Much of this site on a Fusobacterium helix-turn-helix domain-containing protein consisted of nonpolar side chains on helices, interspersed with polar and charged groups. The chemical problem was to cover that greasy surface closely while leaving the polar groups either water or a hydrogen-bonding partner.

Target sequence: MYSKDLLELLFFEFYTKNEYIRTKLNISRQTATSYLKQLEEVGILSSEKIGKEIIYKNISLFKIAEN

Starting minibinder, 91 residues: SSAPLISLIKMIAKNFTAFLELKYADSSEEKKKKLKKVKKNIRKGIAKIIKKIEEAEEEEEEEDEEANDAVVASAFSSLNSTFTAAIKALQ

A model of the two together, with the target as the first chain:
């Protein structure tokens, strides 16, 4: 059965940590941090601290859903 | 090399486009026509962003790899502008 909630979860797969970006793109920790910070500054991602981890989410998808 | 930057941009654009397809899957034919145009415009915007990154890479020849911070910032700003235009066109 096709579920809208499941598809929304799949699109949140870009919720990510520095480690995921480093592994997926094979880049240094410093480069991954720079990219994530700049994506947040332009408004494409937002960050949330959960425990010791910083999680980034694709905010453009959320804006489409609310606007 | 700029390959990781380009890969990241492609990943973000793919996720954005897939979300638009799902959000508008049950929409009217008018909205589906707009979605087709929006998807085309996203692809064109991404291609322009990638071309600018590749042109900057040729000029700098930094094989060891950080895309210039100005190039990265410009690419992400252009990506955000592309997404913003898409959102406005579908509203």
């Amino acid at each position: 059965m096709y579920s809208k909630d499941l598809l929304e979860l799949l699109f949140f797969e870009f919720y990510t940590k520095n480690e995921y970006i480093r592994t997926k793109l094979n880049i240094s920790r410093q480069t991954a941090t720079s990219y994530l910070k700049q994506l947040e500054e332009v408004g494409i991602l937002s960050s949330e601290k959960i425990g010791k981890e910083i999680i980034y989410k694709n905010i453009s998808l959320f804006k489409i859903a609310e606007n | 090399s700029s390959a990781p930057l380009i890969s990241l941009i492609k990943m973000i654009a793919k996720n954005f486009t897939a979300f638009l397809e799902l959000k508008y899957a049950d929409s009217s034919e008018e909205k589906k026509k707009k979605l087709k145009k929006v998807k085309k415009n996203i692809r064109k915007g991404i291609a322009k962003i990638i071309k600018k990154i590749e042109e900057a890479e040729e000029e700098e020849e930094e094989e060891d790899e950080e895309a210039n911070d100005a190039v990265v910032a410009s690419a992400f700003s252009s990506l955000n502008s592309t997404f913003t235009a898409a959102i406005k066109a579908l509203q």

All structures and effects on binding were computed by a structure prediction model, so they were plausible guesses rather than measurements. Each candidate was made from, and compared with, the best design so far, called the incumbent. Substitutions were always in the binder.

## Candidate 1

Three substitutions came together: L to I at position 5, L to F at position 8 and F to I at position 76. Predicted affinity decreased sharply. In the binder's first helix, L5 had rested against target Y35, and L8 against target L25 and Y35. From the third helix, F76 had covered target Y35, Q38, L39 and V42. The candidate had no reliable pose, suggesting that hydrophobicity alone was insufficient here, although no single substitution could be blamed.

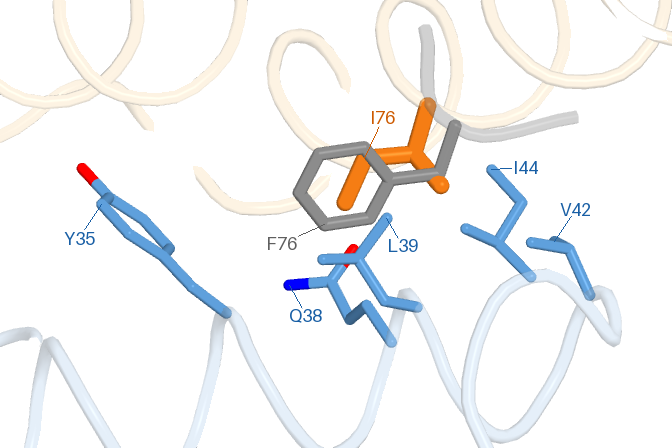
F to I at position 76, with the old side chain gray, the new one orange, and target Y35, Q38, L39, V42 and I44 blue. Dashes in these pictures mark polar contacts in a single prediction; only those that persist from model to model count as bonds in the text.

## Candidate 2

L to W at position 5 caused a large decrease in predicted affinity. Leucine had packed against target Y35, whereas with tryptophan the binder could not be placed confidently. The much larger indole ring may have been hard to accommodate.

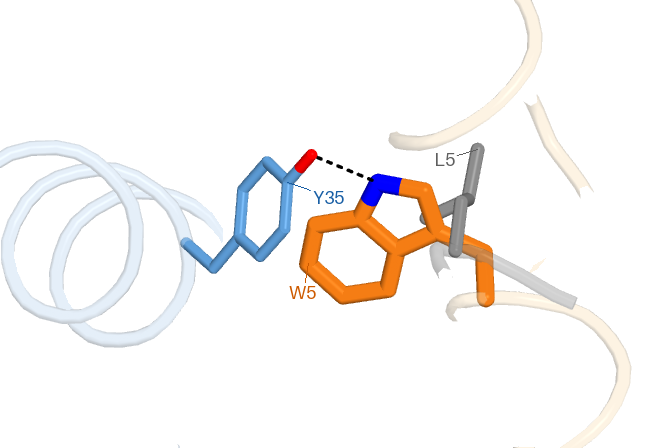
L to W at position 5, beside target Y35.

## Candidate 3

With L to N at position 8, predicted affinity fell steeply. Leucine's packing against target L25 and Y35 gave way to an uncertain pose. An amide is costly to bury without hydrogen-bonding partners, which probably made asparagine a poor match for this patch.

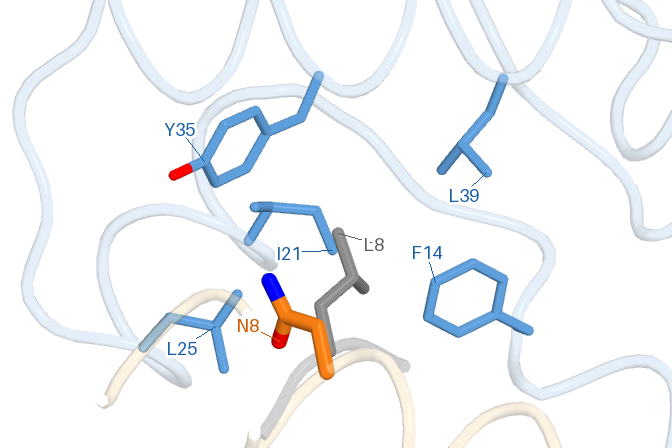
L to N at position 8, overlaid on the incumbent's pose, with target F14, I21, L25, Y35 and L39.

## Candidate 4

N to P at position 15 increased predicted affinity greatly. Asparagine, in the first helix, had only grazed target L61. Proline packed against both E13 and L61 of the target, and binder L8 additionally reached target L39. Proline often disrupts helices, but here its compact ring may have fitted the surface or adjusted the helix favorably. This candidate became the incumbent.

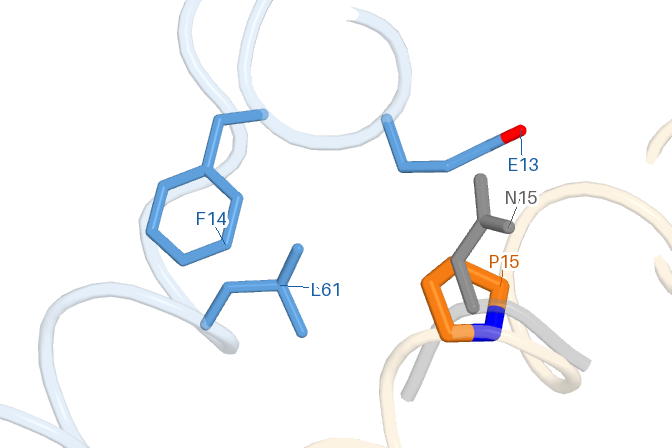
N to P at position 15, near target E13, F14 and L61.

## Candidate 5

This candidate combined S to R at position 7, T to I at position 17 and F to M at position 19, all in the first helix. Predicted affinity increased. Where serine had scarcely met target L25, arginine formed a hydrogen bond to its backbone. Position 17 had no persistent target contact before or after. Methionine kept phenylalanine's contacts with target F14 and I64 but lost L61 and A65, and binder L8 lost target L39. The hydrogen bond may have helped, but its contribution was not isolated. All three substitutions were carried forward.

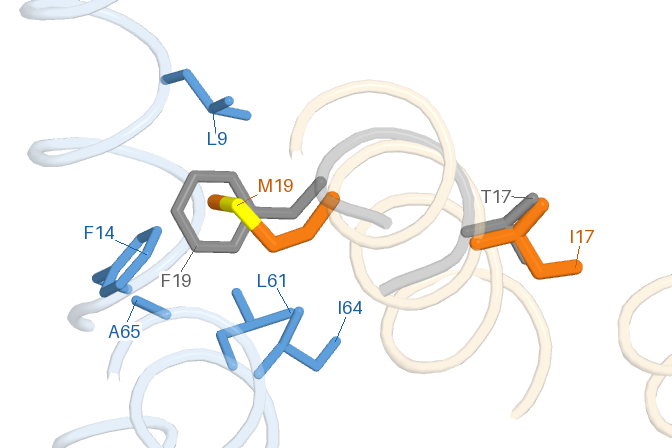
F to M at position 19 and T to I at position 17, with target L9, F14, L61, I64 and A65.

## Candidate 6

K to R at position 14 left predicted affinity essentially unchanged. Lysine, in the first helix, had made no lasting target contact, while arginine packed against target D5 and formed a salt bridge with it. Exposed charges are already well hydrated, so pairing them may have gained little. The substitution was not kept.

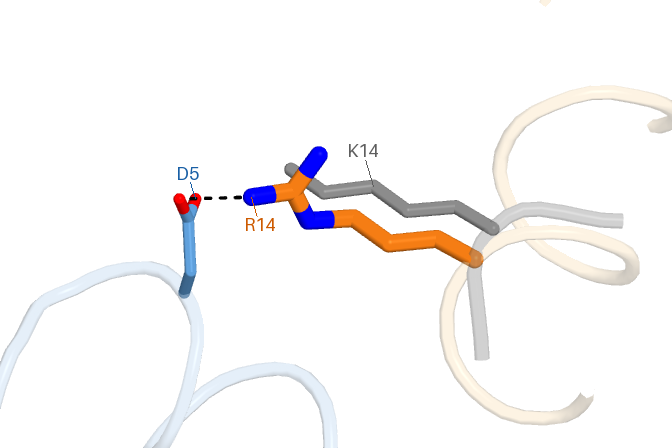
K to R at position 14, with target D5.

## Candidate 7

P to Q at position 15, E to L at position 60 and F to L at position 76 together decreased predicted affinity greatly. Glutamine retained target L61 but lost E13, and L76 lost target Y35. Loop position 60 remained without a steady contact. Elsewhere, binder M19 gained target L61, while binder E66 lost a hydrogen bond to target T31. Removing the proline was a plausible cause, though not separable from the others.

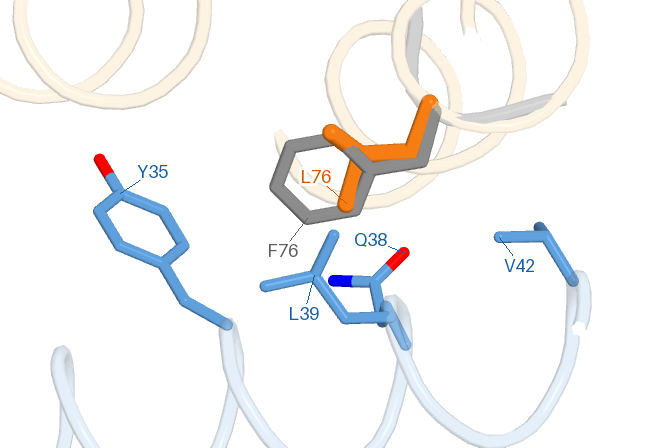
F to L at position 76, among target Y35, Q38, L39 and V42.

## Candidate 8

The substitutions were L to Y at position 20, S to L at position 77 and N to M at position 80. A large decrease in predicted affinity followed. Binder L20 had leaned on target I64, and S77 had brushed target V42. Binder N80 had packed against target V42 and I44 while hydrogen-bonding to the V42 backbone. Methionine's side chain could not donate that bond, but without a dependable pose the cause remained unresolved.

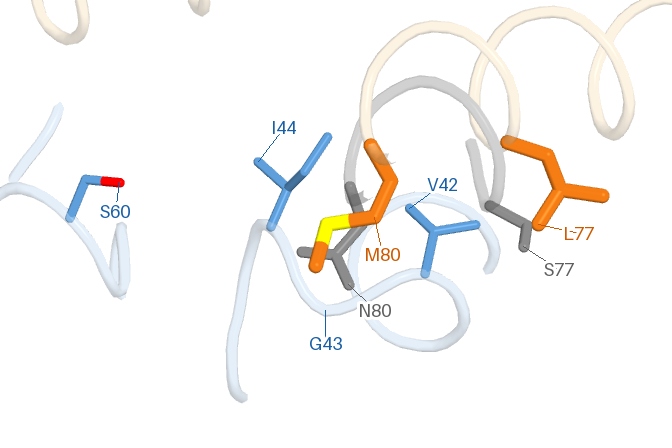
N to M at position 80 and S to L at position 77, with target V42, G43, I44 and S60.

## Candidate 9

On its own, F to L at position 76 made little difference to predicted affinity. Leucine lost target Y35 but still covered Q38, L39 and V42, and binder L8 regained target L39. The aromatic ring thus appeared dispensable, implying that candidate 7 had suffered from its other substitutions or their combination. The incumbent kept F76.

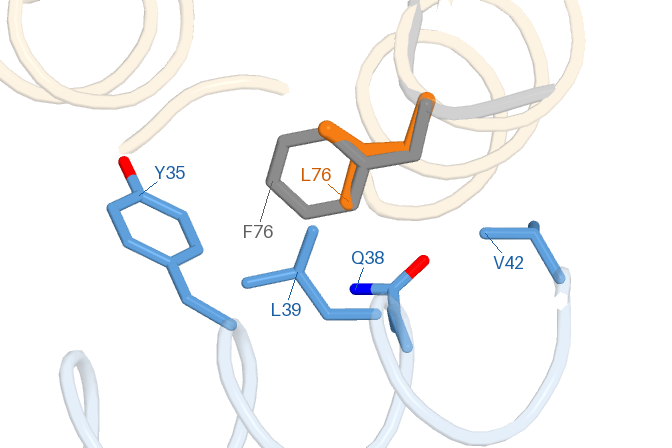
F to L at position 76, facing target Y35, Q38, L39 and V42.

## Candidate 10

After R to D at position 7, K to R at position 23 and F to M at position 76, predicted affinity stayed about level. Aspartate lost the hydrogen bond to target L25. In the first helix, K23 had packed against target I64 and N67 and bonded to both backbones; arginine kept the packing but bonded only to N67. Methionine lost target Y35, while binder L8 gained target L39 and binder F83 gained target I44. These changes may have cancelled or simply been minor, and none was retained.

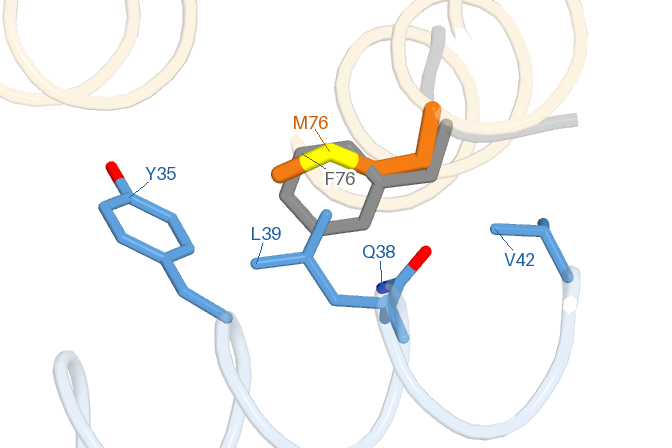
F to M at position 76, with target Y35, Q38, L39 and V42.

## Candidate 11

E to D at position 62 had no appreciable effect on predicted affinity. Neither acid engaged the target consistently from this loop, and the charge was conserved, so there was probably little to disturb. The incumbent stood.

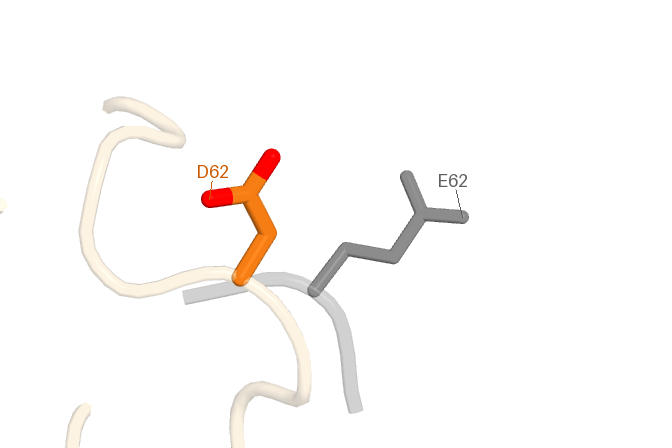
E to D at position 62, with no target residue close enough to draw.

## Candidate 12

P to I at position 15 decreased predicted affinity. Like proline, isoleucine contacted target E13 and L61, and binder M19 even gained target L61, so the contacts did not explain the decrease. Proline's ring shape or backbone constraint may have mattered more than nonpolar contact alone.

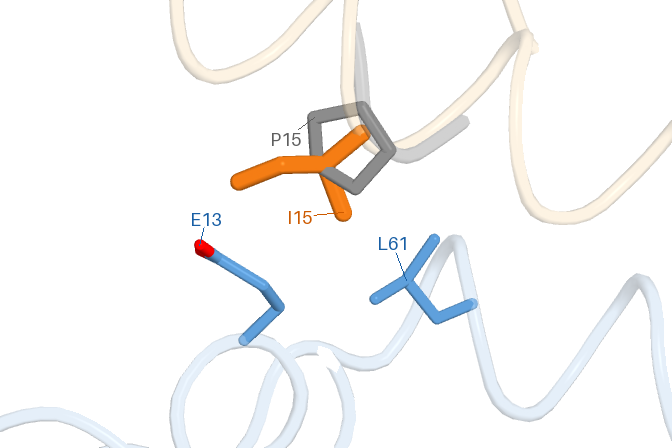
P to I at position 15, beside target E13 and L61.

## Candidate 13

With E to D at position 66, predicted affinity held roughly steady. From the loop, glutamate had both packed against target T31 and hydrogen-bonded to it. The shorter aspartate preserved only the bond, suggesting that the packing added little. The incumbent retained E66.

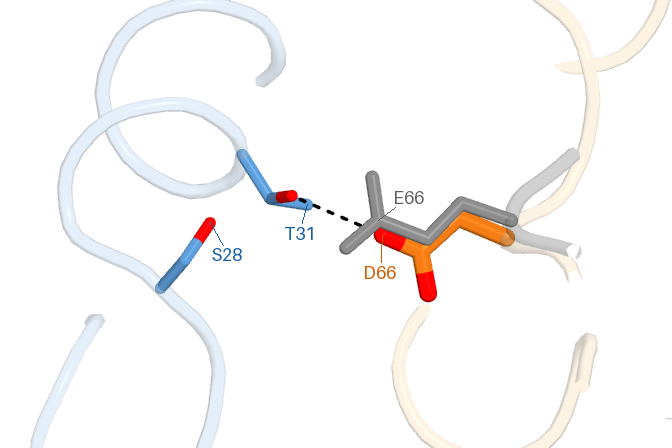
E to D at position 66, near target S28 and T31.

## Candidate 14

R to V at position 7 hardly moved predicted affinity. Valine replaced the hydrogen bond to the target L25 backbone with packing against that residue. Together with candidate 10, this suggested that the bond was optional, and weakened it as an explanation for candidate 5. Valine was not adopted.

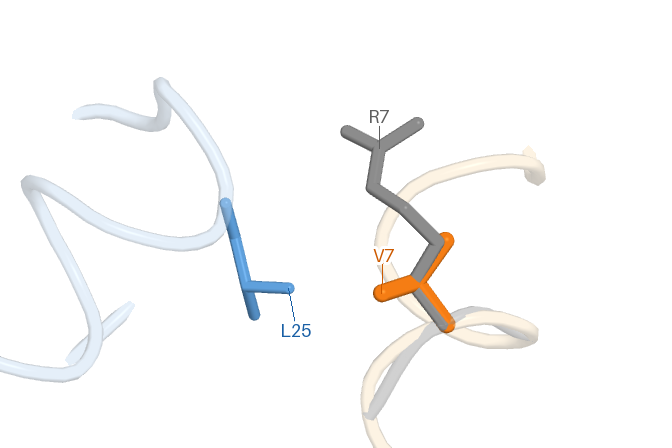
R to V at position 7, next to target L25.

## Candidate 15

Combining M to Y at position 19, F to L at position 76 and A to S at position 85 lowered predicted affinity. Tyrosine kept target F14 and I64 and added A65. Leucine again lost target Y35 as binder L8 gained target L39, and position 85, in the third helix, had no stable target contact either way. Since L76 alone had been neutral, suspicion fell on tyrosine's bulk and hydroxyl or serine's weaker preference for helices, but the contacts settled nothing.

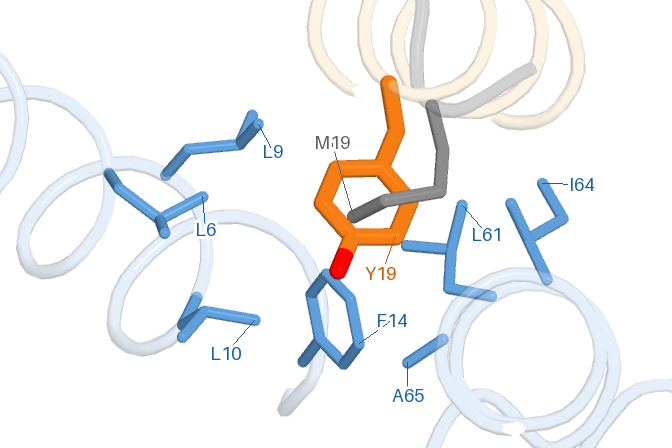
M to Y at position 19, with target L6, L9, L10, F14, L61, I64 and A65.

## Candidate 16

L to Y at position 5 brought a decrease in predicted affinity. Tyrosine still met target Y35, and binder L8 gained target L39, but binder V72 lost target Q38. Considered alongside tryptophan in candidate 2, this suggested that a bulky aromatic ring here disturbed the neighboring packing.

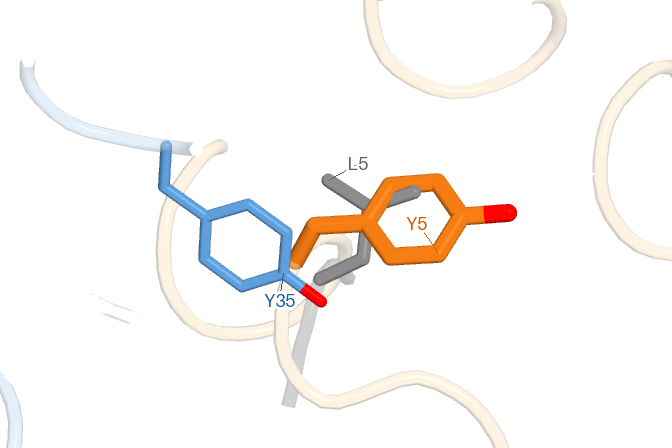
L to Y at position 5, with target Y35.

## Candidate 17

This candidate carried L to M at position 8, L to Q at position 20 and K to E at position 23. Predicted affinity dropped sharply, and no trustworthy pose emerged. Binder L8 had covered target L25 and Y35, L20 had covered target I64, and K23 had bonded to the backbone of target I64 and N67. Glutamine added polarity at a greasy contact, and glutamate could not replace lysine as a hydrogen-bond donor, but any of the three might have contributed.

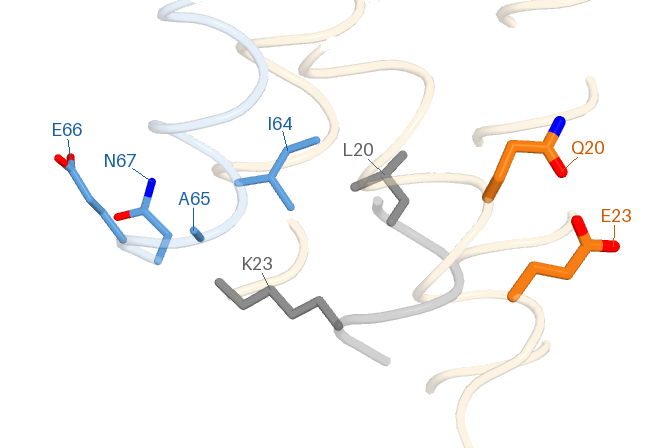
K to E at position 23 and L to Q at position 20, overlaid on the incumbent's pose, with target I64, A65, E66 and N67.

## Candidate 18

P to N at position 15, L to I at position 20 and F to Y at position 76 produced a large decrease in predicted affinity. Previously, P15 had contacted target E13 and L61, L20 target I64, and F76 the target patch around L39; now the pose was uncertain. Reversing candidate 4's substitution probably hurt, although isoleucine's branching or tyrosine's hydroxyl could also have interfered.

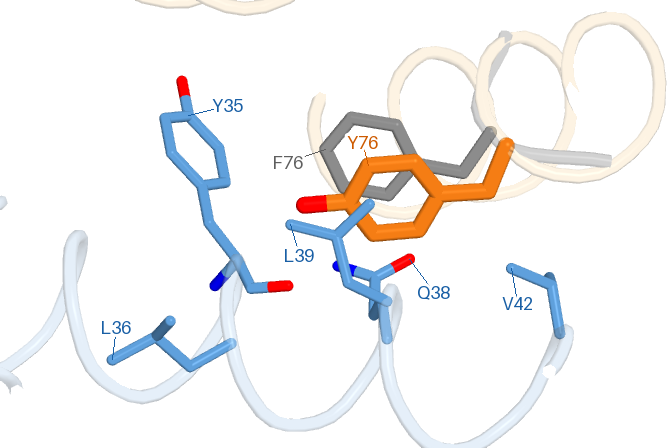
F to Y at position 76, overlaid on the incumbent's pose, with target Y35, L36, Q38, L39 and V42.

## What the predictions favored

Candidate 5 was the best design overall, with a confidently modelled interface and predicted affinity far above the start. It carried N to P at position 15, S to R at position 7, T to I at position 17 and F to M at position 19.

Final sequence: SSAPLIRLIKMIAKPFIAMLELKYADSSEEKKKKLKKVKKNIRKGIAKIIKKIEEAEEEEEEEDEEANDAVVASAFSSLNSTFTAAIKALQ

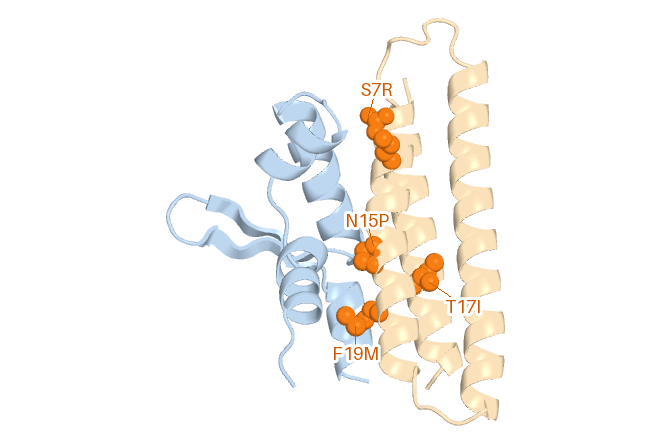
The final complex, with the target pale blue, the binder pale orange and side chains that differ from the start as orange spheres.

The predictions favored a closely fitted, largely nonpolar face built from the binder's first and third helices. Leucines at positions 5 and 8 suited the region around target Y35, while binder F16, M19, L20 and I87 gathered around target I64. Proline at position 15, against target E13 and L61, was the only substitution shown to increase predicted affinity by itself. Position 76 accepted phenylalanine, leucine or, in combination, methionine over target Q38, L39 and V42.

Binder K23 and N80 supplied hydrogen bonds to the target backbone, though neither was tested alone. Position 7 tolerated varied chemistry, and conservative substitutions at 14, 62 and 66 offered no predicted gain. The predictions argued against large aromatics at position 5, asparagine at 8 and replacing proline at 15, and, less certainly because the substitutions came in groups, against replacing leucine at 20.